Designing a minibinder against a bacterial HTH cro/C1-type domain-containing protein

Our target is a bacterial HTH cro/C1-type domain-containing protein, with this sequence: MIANNIEPFIPTHPGEVLKDEIEYRGISQRKLASQMGVPYSQLNEILNAKRQLTVEYALLIEAVLDLPAEPLVKMQARYNMITTKRTPSFIEKLKKVRKIAAAL

We start from this minibinder: MKLKEKQFKRLKRFVKRVEKRHGIKLNPEDIKDIEVPKEPGVYEYKDKDGNTYIIEVDEDGTKWFGVKQGDQYLEYQPIFKKDLE

Computed backbone of the complex, before any changes:
Amino acid sequence: MIANNIEPFIPTHPGEVLKDEIEYRGISQRKLASQMGVPYSQLNEILNAKRQLTVEYALLIEAVLDLPAEPLVKMQARYNMITTKRTPSFIEKLKKVRKIAAAL
Amino acid sequence: MKLKEKQFKRLKRFVKRVEKRHGIKLNPEDIKDIEVPKEPGVYEYKDKDGNTYIIEVDEDGTKWFGVKQGDQYLEYQPIFKKDLE
């Protein structure tokens, strides 16, 4: 995992790494989905950073591509943490929650 | 140890994505021959233009490659050691 004390300006979604990898290998997204036994549309959404990479999908990708699943799962968790912390409506909620906690 | 040819080609693809997304010019060829650390830590390397590349080694041995410009960390992704010839 990248050092927890330092946040990248743009967190990389694990789907971006996977999309680059299959392009490098010359494997189509449809072929990968078929080999994984999953719907093409769900895989496509993950590779385009529109759907989170689940542990199940990461393990299927490991089995097909021989890429370790654990770093990809860690990437997804970090991506979710950073993007959530930067969501304006959630930032406002955190300010309110912290104000209540400080009054206890 | 040094980056394998396949690892370096993957890093170049990552660097190209960072260049495009952030509108900057990088020089990954300057780090082609760096020694990849084994011990946990954060290691910095510079190109001829002063851009900083980072290798982080986690306690579990997972290695990450990143790009920094000045004090701004831009992006990171893993280095897969088992992506072999």

Every structure and binding outcome here is a computer prediction, and none has been measured in the lab.

Our first mutant, R21D+Y76L, is predicted to bind about as well as the starting design, which stays the current lead. Binder R21 rests against target I10 and forms a salt bridge with E16, whereas aspartate finds no lasting partner. Leucine at 76 gives up tyrosine's contact with target P8 and a backbone hydrogen bond to T12, and meets target R78 instead. Either the lost contacts matter little, or the new one offsets them.

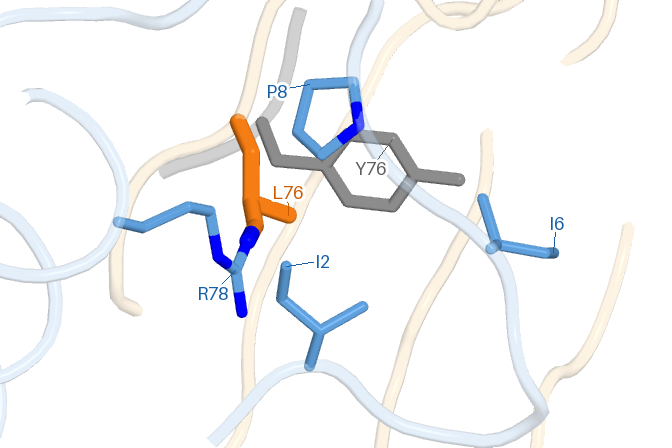
Y76L is shown with target I2, I6, P8 and R78, with the old side chain gray, the new one orange and the target's residues blue. The close-ups each come from a single predicted structure, whose polar contacts are dashed; the text follows the consensus of the predictions, so the two can differ.

With K9R+R13K, predicted binding is essentially unchanged. Both substitutions sit in the binder's first helix and preserve a positive charge. Arginine at 9 still lies against target Y24 and adds a hydrogen bond to it, while lysine at 13 keeps the salt bridge to target E23 and leans on D20 in place of Y24. Similar chemistry seems to do a similar job, and we keep the starting design.

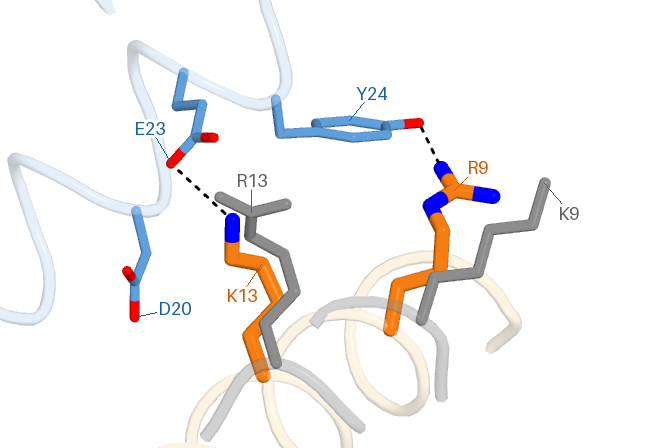
K9R+R13K is shown with target D20, E23 and Y24.

D60K+W64Y underperforms in silico. In the current lead, loop residue D60 pairs with target K74, despite the nearby negative charge of target E70, and W64 on the third strand covers target P71, K74 and M75. The mutant cannot be placed reliably on the target, so its contacts are unknown. The reversed charge, the smaller ring or both could be responsible.

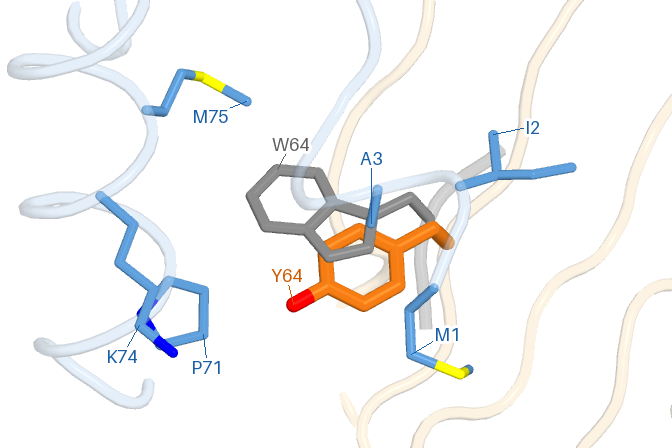
W64Y appears with target residues including P71, K74 and M75.

R17D is predicted to bind far worse. From the first helix, binder R17 forms salt bridges with target E16 and D20. The mutant's position on the target is uncertain, but the likely cause is simple: a negative side chain now faces an acidic patch, turning attraction into repulsion.

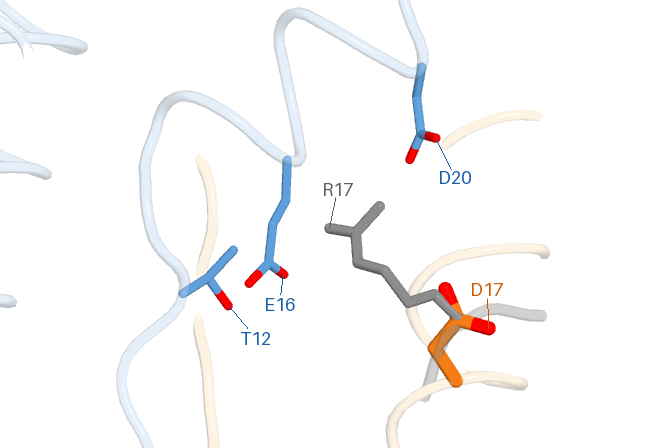
R17D is shown with target T12, E16 and D20.

Now take Y76M+P78V, on the fourth strand. Predicted binding is far stronger, and this mutant becomes the current lead. Methionine keeps the contact with target P8 and the backbone hydrogen bond to T12, and also reaches I6. Valine touches target P71 and M75, just as proline did. A flexible methionine may fit this nonpolar surface more closely, and valine generally suits a strand better than proline, but we cannot divide the credit. Over in the helix, binder R13 switches its salt bridge from target E23 to E21.

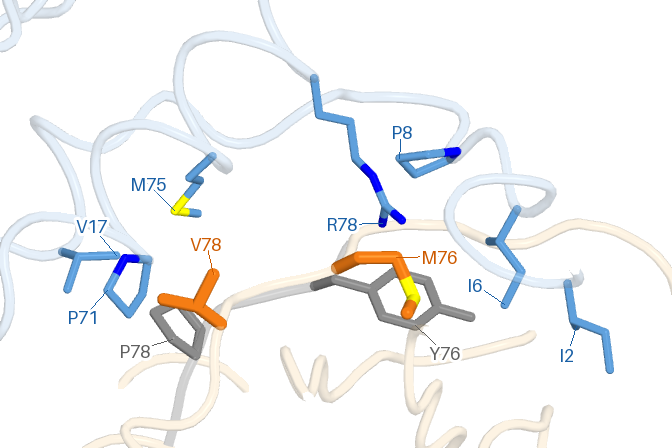
Y76M+P78V appears with target residues including I6, P8, P71 and M75.

T62W is predicted to diminish binding sharply. On the binder's third strand, threonine nestles against target K74 and hydrogen-bonds to it. Tryptophan abandons that partner for target P68 and P71, the prolines that binder F80 also uses, and binder R13 loses its bridge to target E21. The large ring probably disturbs the fit beyond its own position.

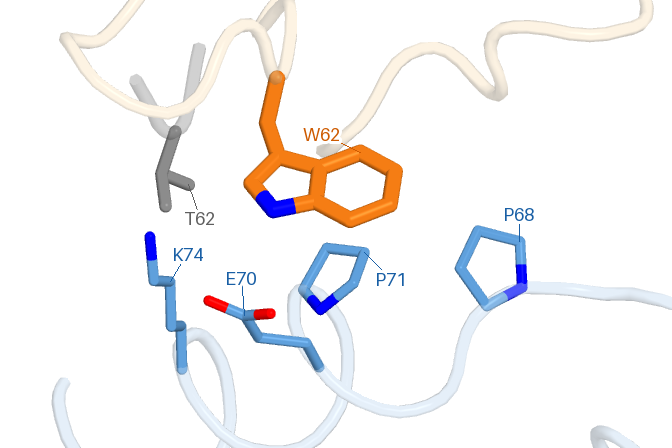
T62W is shown with target P68, E70, P71 and K74.

R10V+L74F underperforms by a wide margin in silico. Valine at helix position 10 cannot replace arginine's salt bridge to target E21. On the fourth strand, L74 makes backbone-to-backbone hydrogen bonds with target F9 and I10, but phenylalanine only grazes those residues, and the binder shifts on the target. Either substitution could be at fault. Notice that changing side chains can cost us backbone bonds too.

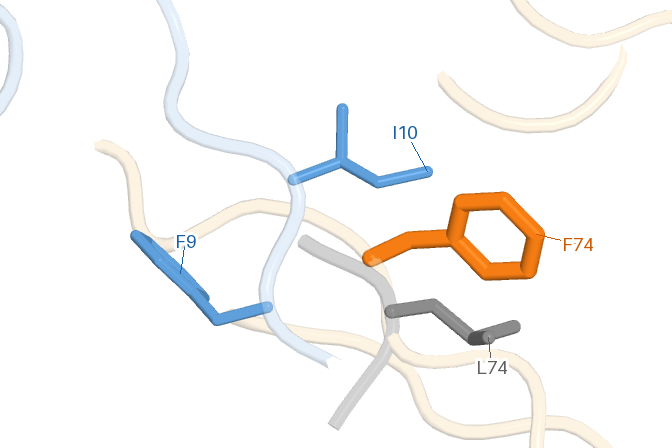
L74F is shown beside target F9 and I10.

For W64T, predicted binding is much weaker. In the current lead, the tryptophan lies across target M75 and R78, while threonine makes no consistent contact. Because this substitution comes alone, we can tie the loss to position 64, where a broad ring seems needed to reach and cover those long target side chains.

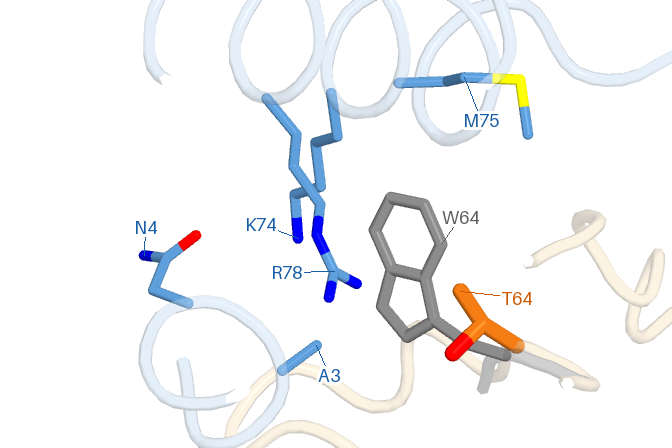
W64T appears with target residues including K74, M75 and R78.

K9E outperforms the current lead in silico and takes its place. Lysine lies against target Y24 and hydrogen-bonds to it, whereas glutamate hardly reaches it. Elsewhere, binder K82 gains contact with target D66, and binder E75 loses a hydrogen bond to target T12. These contacts do not readily explain the gain. One possibility is that glutamate eases repulsion within a very positively charged helix.

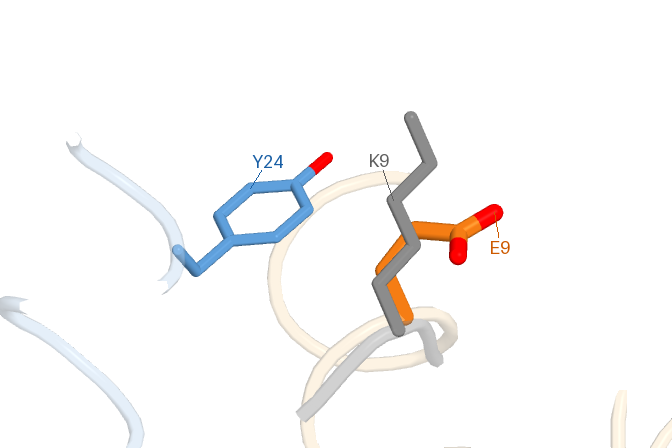
K9E is shown beside target Y24.

H22V+F80Y is predicted to bind worse. Binder F80, in a loop, sits in a hydrophobic pocket formed by target V17, L67, P68, P71 and L72. Tyrosine loses touch with V17 and L72, perhaps because its hydroxyl is costly to bury, and binder K82 lets go of target D66. Valine at helix position 22 also gives up most of histidine's contact with target I10, so both substitutions are suspects.

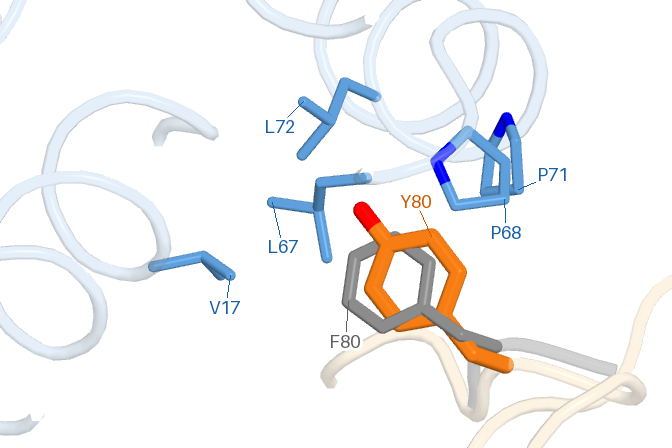
F80Y is shown with target V17, L67, P68, P71 and L72.

With H22M+Q72L, predicted binding is weaker. Leucine on the fourth strand keeps glutamine's contact with target F9, but methionine at 22 only brushes target I10, and binder E56 and M76 come away from target I6. Both mutants that replace H22 loosen its hold on I10, which suggests histidine fits there, although neither tests it alone.

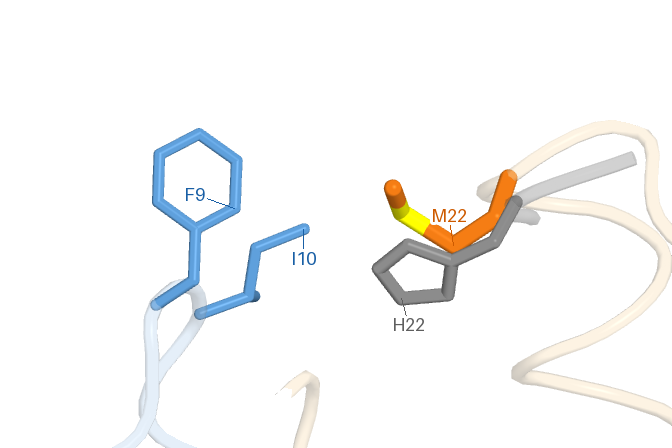
H22M is shown beside target F9 and I10.

V42I+Y73I is predicted to boost binding, and we carry both substitutions forward in the current lead. On the first strand, isoleucine at 42 adds target I2 to the existing contact with I6. On the fourth, isoleucine at 73 keeps target I6 and the backbone hydrogen bond with F9, and picks up P8 as binder M76 releases it. Branched aliphatic side chains plausibly suit both the binder's strands and this nonpolar target loop.

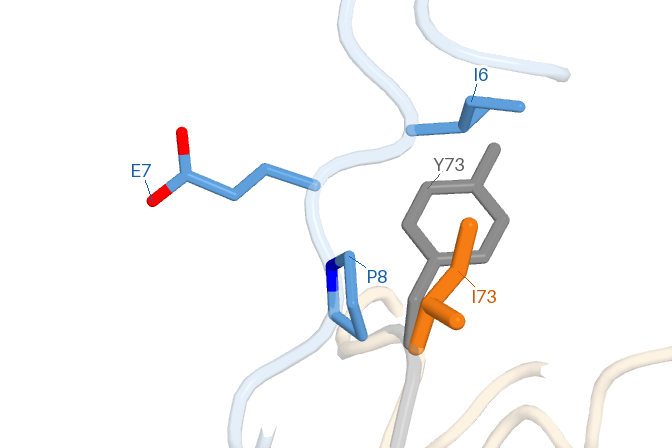
Y73I appears with target I6, E7 and P8.

F80V is predicted to bind much worse. Valine still touches target L67 and P68, but falls short of V17, P71 and L72, all of which phenylalanine reaches. Binder K82 also loses its hydrogen bond to the backbone of target D66. Taken with the earlier tyrosine mutant, this suggests a pocket that prefers something both large and nonpolar.

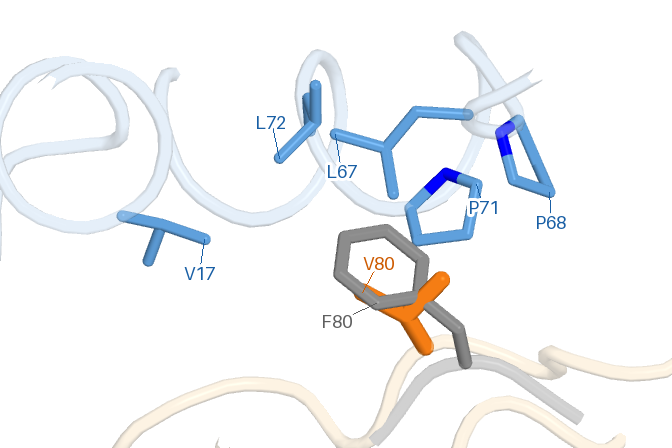
F80V is shown with target V17, L67, P68, P71 and L72.

I42N+M76Q leaves predicted binding about where it is, so the current lead stands. Asparagine trades target I2 and I6 for A3. Glutamine retains the backbone hydrogen bond to target T12, touches P8 and adds a hydrogen bond to R78. Both positions may tolerate polar side chains, or a gain at one may hide a loss at the other.

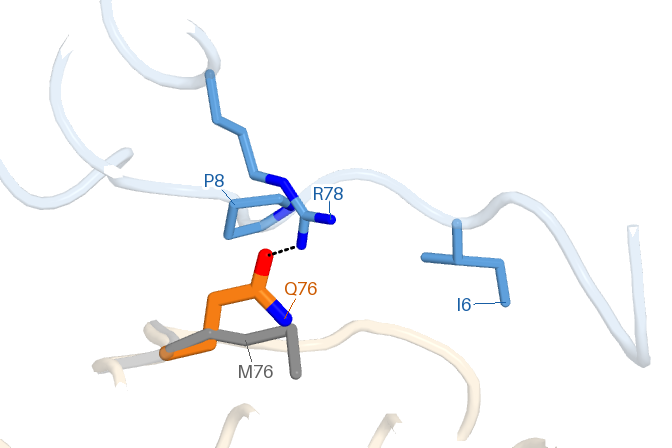
M76Q appears with target I6, P8 and R78.

R10E+Q72T is predicted to diminish binding greatly. Arginine at 10 pairs with target E21, despite the nearby positive charge of target R25, whereas glutamate brings a like charge up to E21. Binder R13 also loses its salt bridge to target D20, and threonine at 72 keeps little of glutamine's contact with target F9. Both mutants that remove R10 fare badly in silico, which points to its charge, though each carries a second substitution.

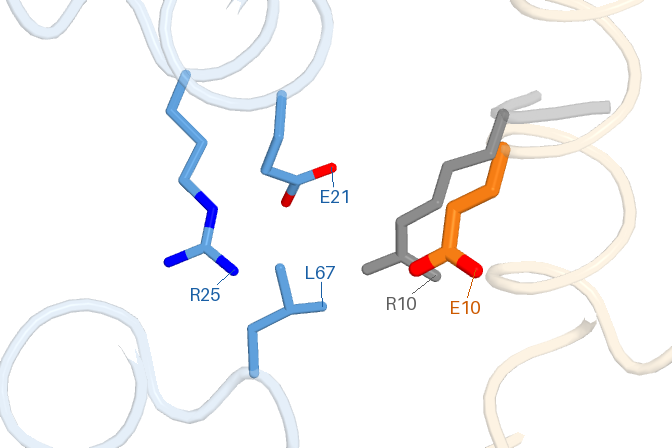
R10E is shown with target E21, R25 and L67.

R21K+Y43R underperforms in silico. Lysine keeps the salt bridge to target E16 but loses arginine's contact with I10. Position 43, on the binder's first strand, has no stable contact with the target before or after. Recall that the mutant carrying R21D loses more at position 21 and holds level, so the contacts leave this result unexplained. Replacing Y43 might unsettle the binder's own fold.

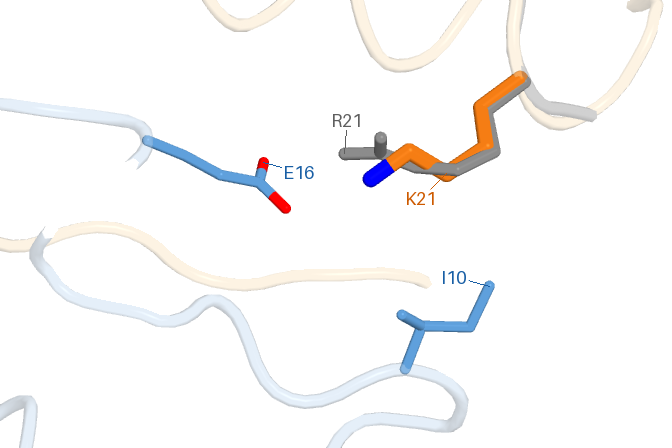
R21K is shown beside target I10 and E16.

I42V+I73V performs on a par with the current lead in silico, and is not carried forward. Valine at 42 loses target I2 and I6. Valine at 73 also loses I6, but holds on to target P8 and the backbone hydrogen bond with F9. Those surviving contacts may matter more than isoleucine's extra reach.

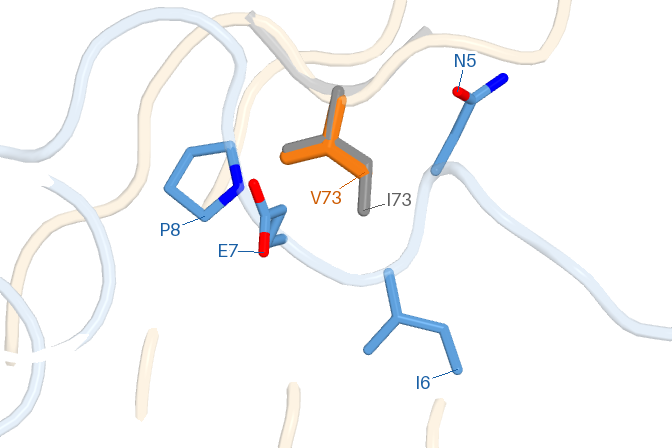
I73V appears with target N5, I6, E7 and P8.

I42V alone makes no appreciable difference to predicted binding, and the current lead keeps its isoleucine. Valine touches target I6 but no longer I2, so that contact looks dispensable. Since this mutant undoes half of V42I+Y73I, we can infer that Y73I supplies most of that pair's benefit.

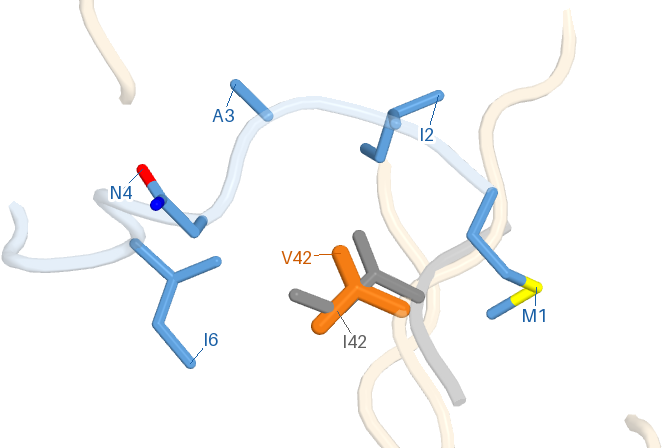
I42V is shown with target residues including I2, A3 and I6.

With R13Y+V78K, predicted binding is far weaker. Tyrosine at 13 lies against target D20, E23 and Y24, but cannot make arginine's salt bridges to D20 and E21. Lysine at 78 brings a charge to where valine meets the nonpolar target P71 and M75, and retains only a glancing contact with P71. The binder shifts, and its E56 and D60 lose their bridges to target R78 and K74. Either substitution could set this off.

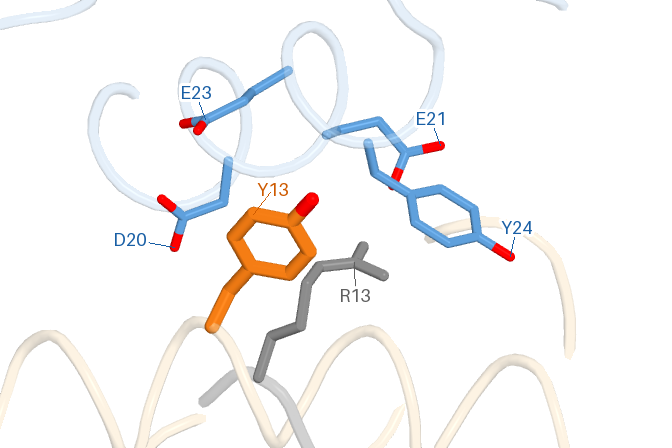
R13Y is shown with target D20, E21, E23 and Y24.

The best design in the series is therefore K9E+V42I+Y73I+Y76M+P78V. It is predicted to bind far better than the start, and its interface is modelled with confidence. Here is its sequence: MKLKEKQFERLKRFVKRVEKRHGIKLNPEDIKDIEVPKEPGIYEYKDKDGNTYIIEVDEDGTKWFGVKQGDQILEMQVIFKKDLE

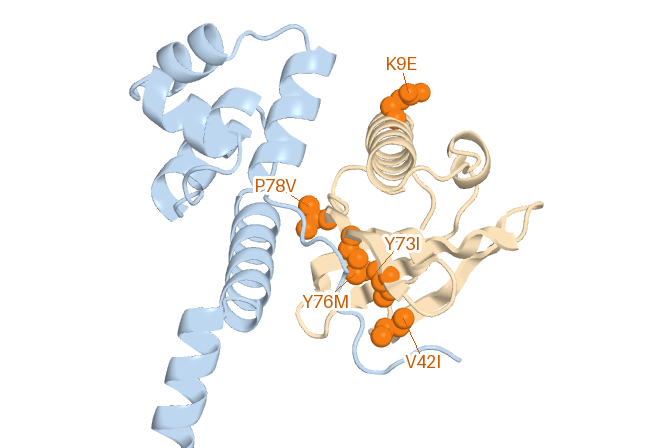
The whole final complex is shown with the target pale blue, the binder pale orange and the side chains that differ from the start as orange spheres.

So what does this target want from a binder? Opposite its acidic E16, D20 and E21, the predictions favor positive side chains at binder positions 10, 13 and 17, all arginines in the best design. The evidence is cleanest at 17, and lysine appears acceptable at 13. That preference does not extend to binder position 9, where glutamate is favored over lysine.

On the hydrophobic surface, the predictions favor phenylalanine at binder position 80, filling the pocket around target V17 and L72, and tryptophan at 64 over target M75 and R78. Threonine at 62 suits target K74. They also favor a fourth strand whose backbone pairs with target F9 and I10, with isoleucine or valine at 73 against target P8. Binder M76 and V78 help as a pair, although 76, like 42, appears to accept other side chains.

The substitutions to avoid, on these predictions, are an acid at binder position 17, a small side chain at 64 or 80, and a bulky ring at 62. With less certainty, because they come from paired substitutions, the results also warn against removing the positive charge at 10 or 13, replacing histidine at 22, disturbing the backbone pairing at 74 and putting a charge at 78.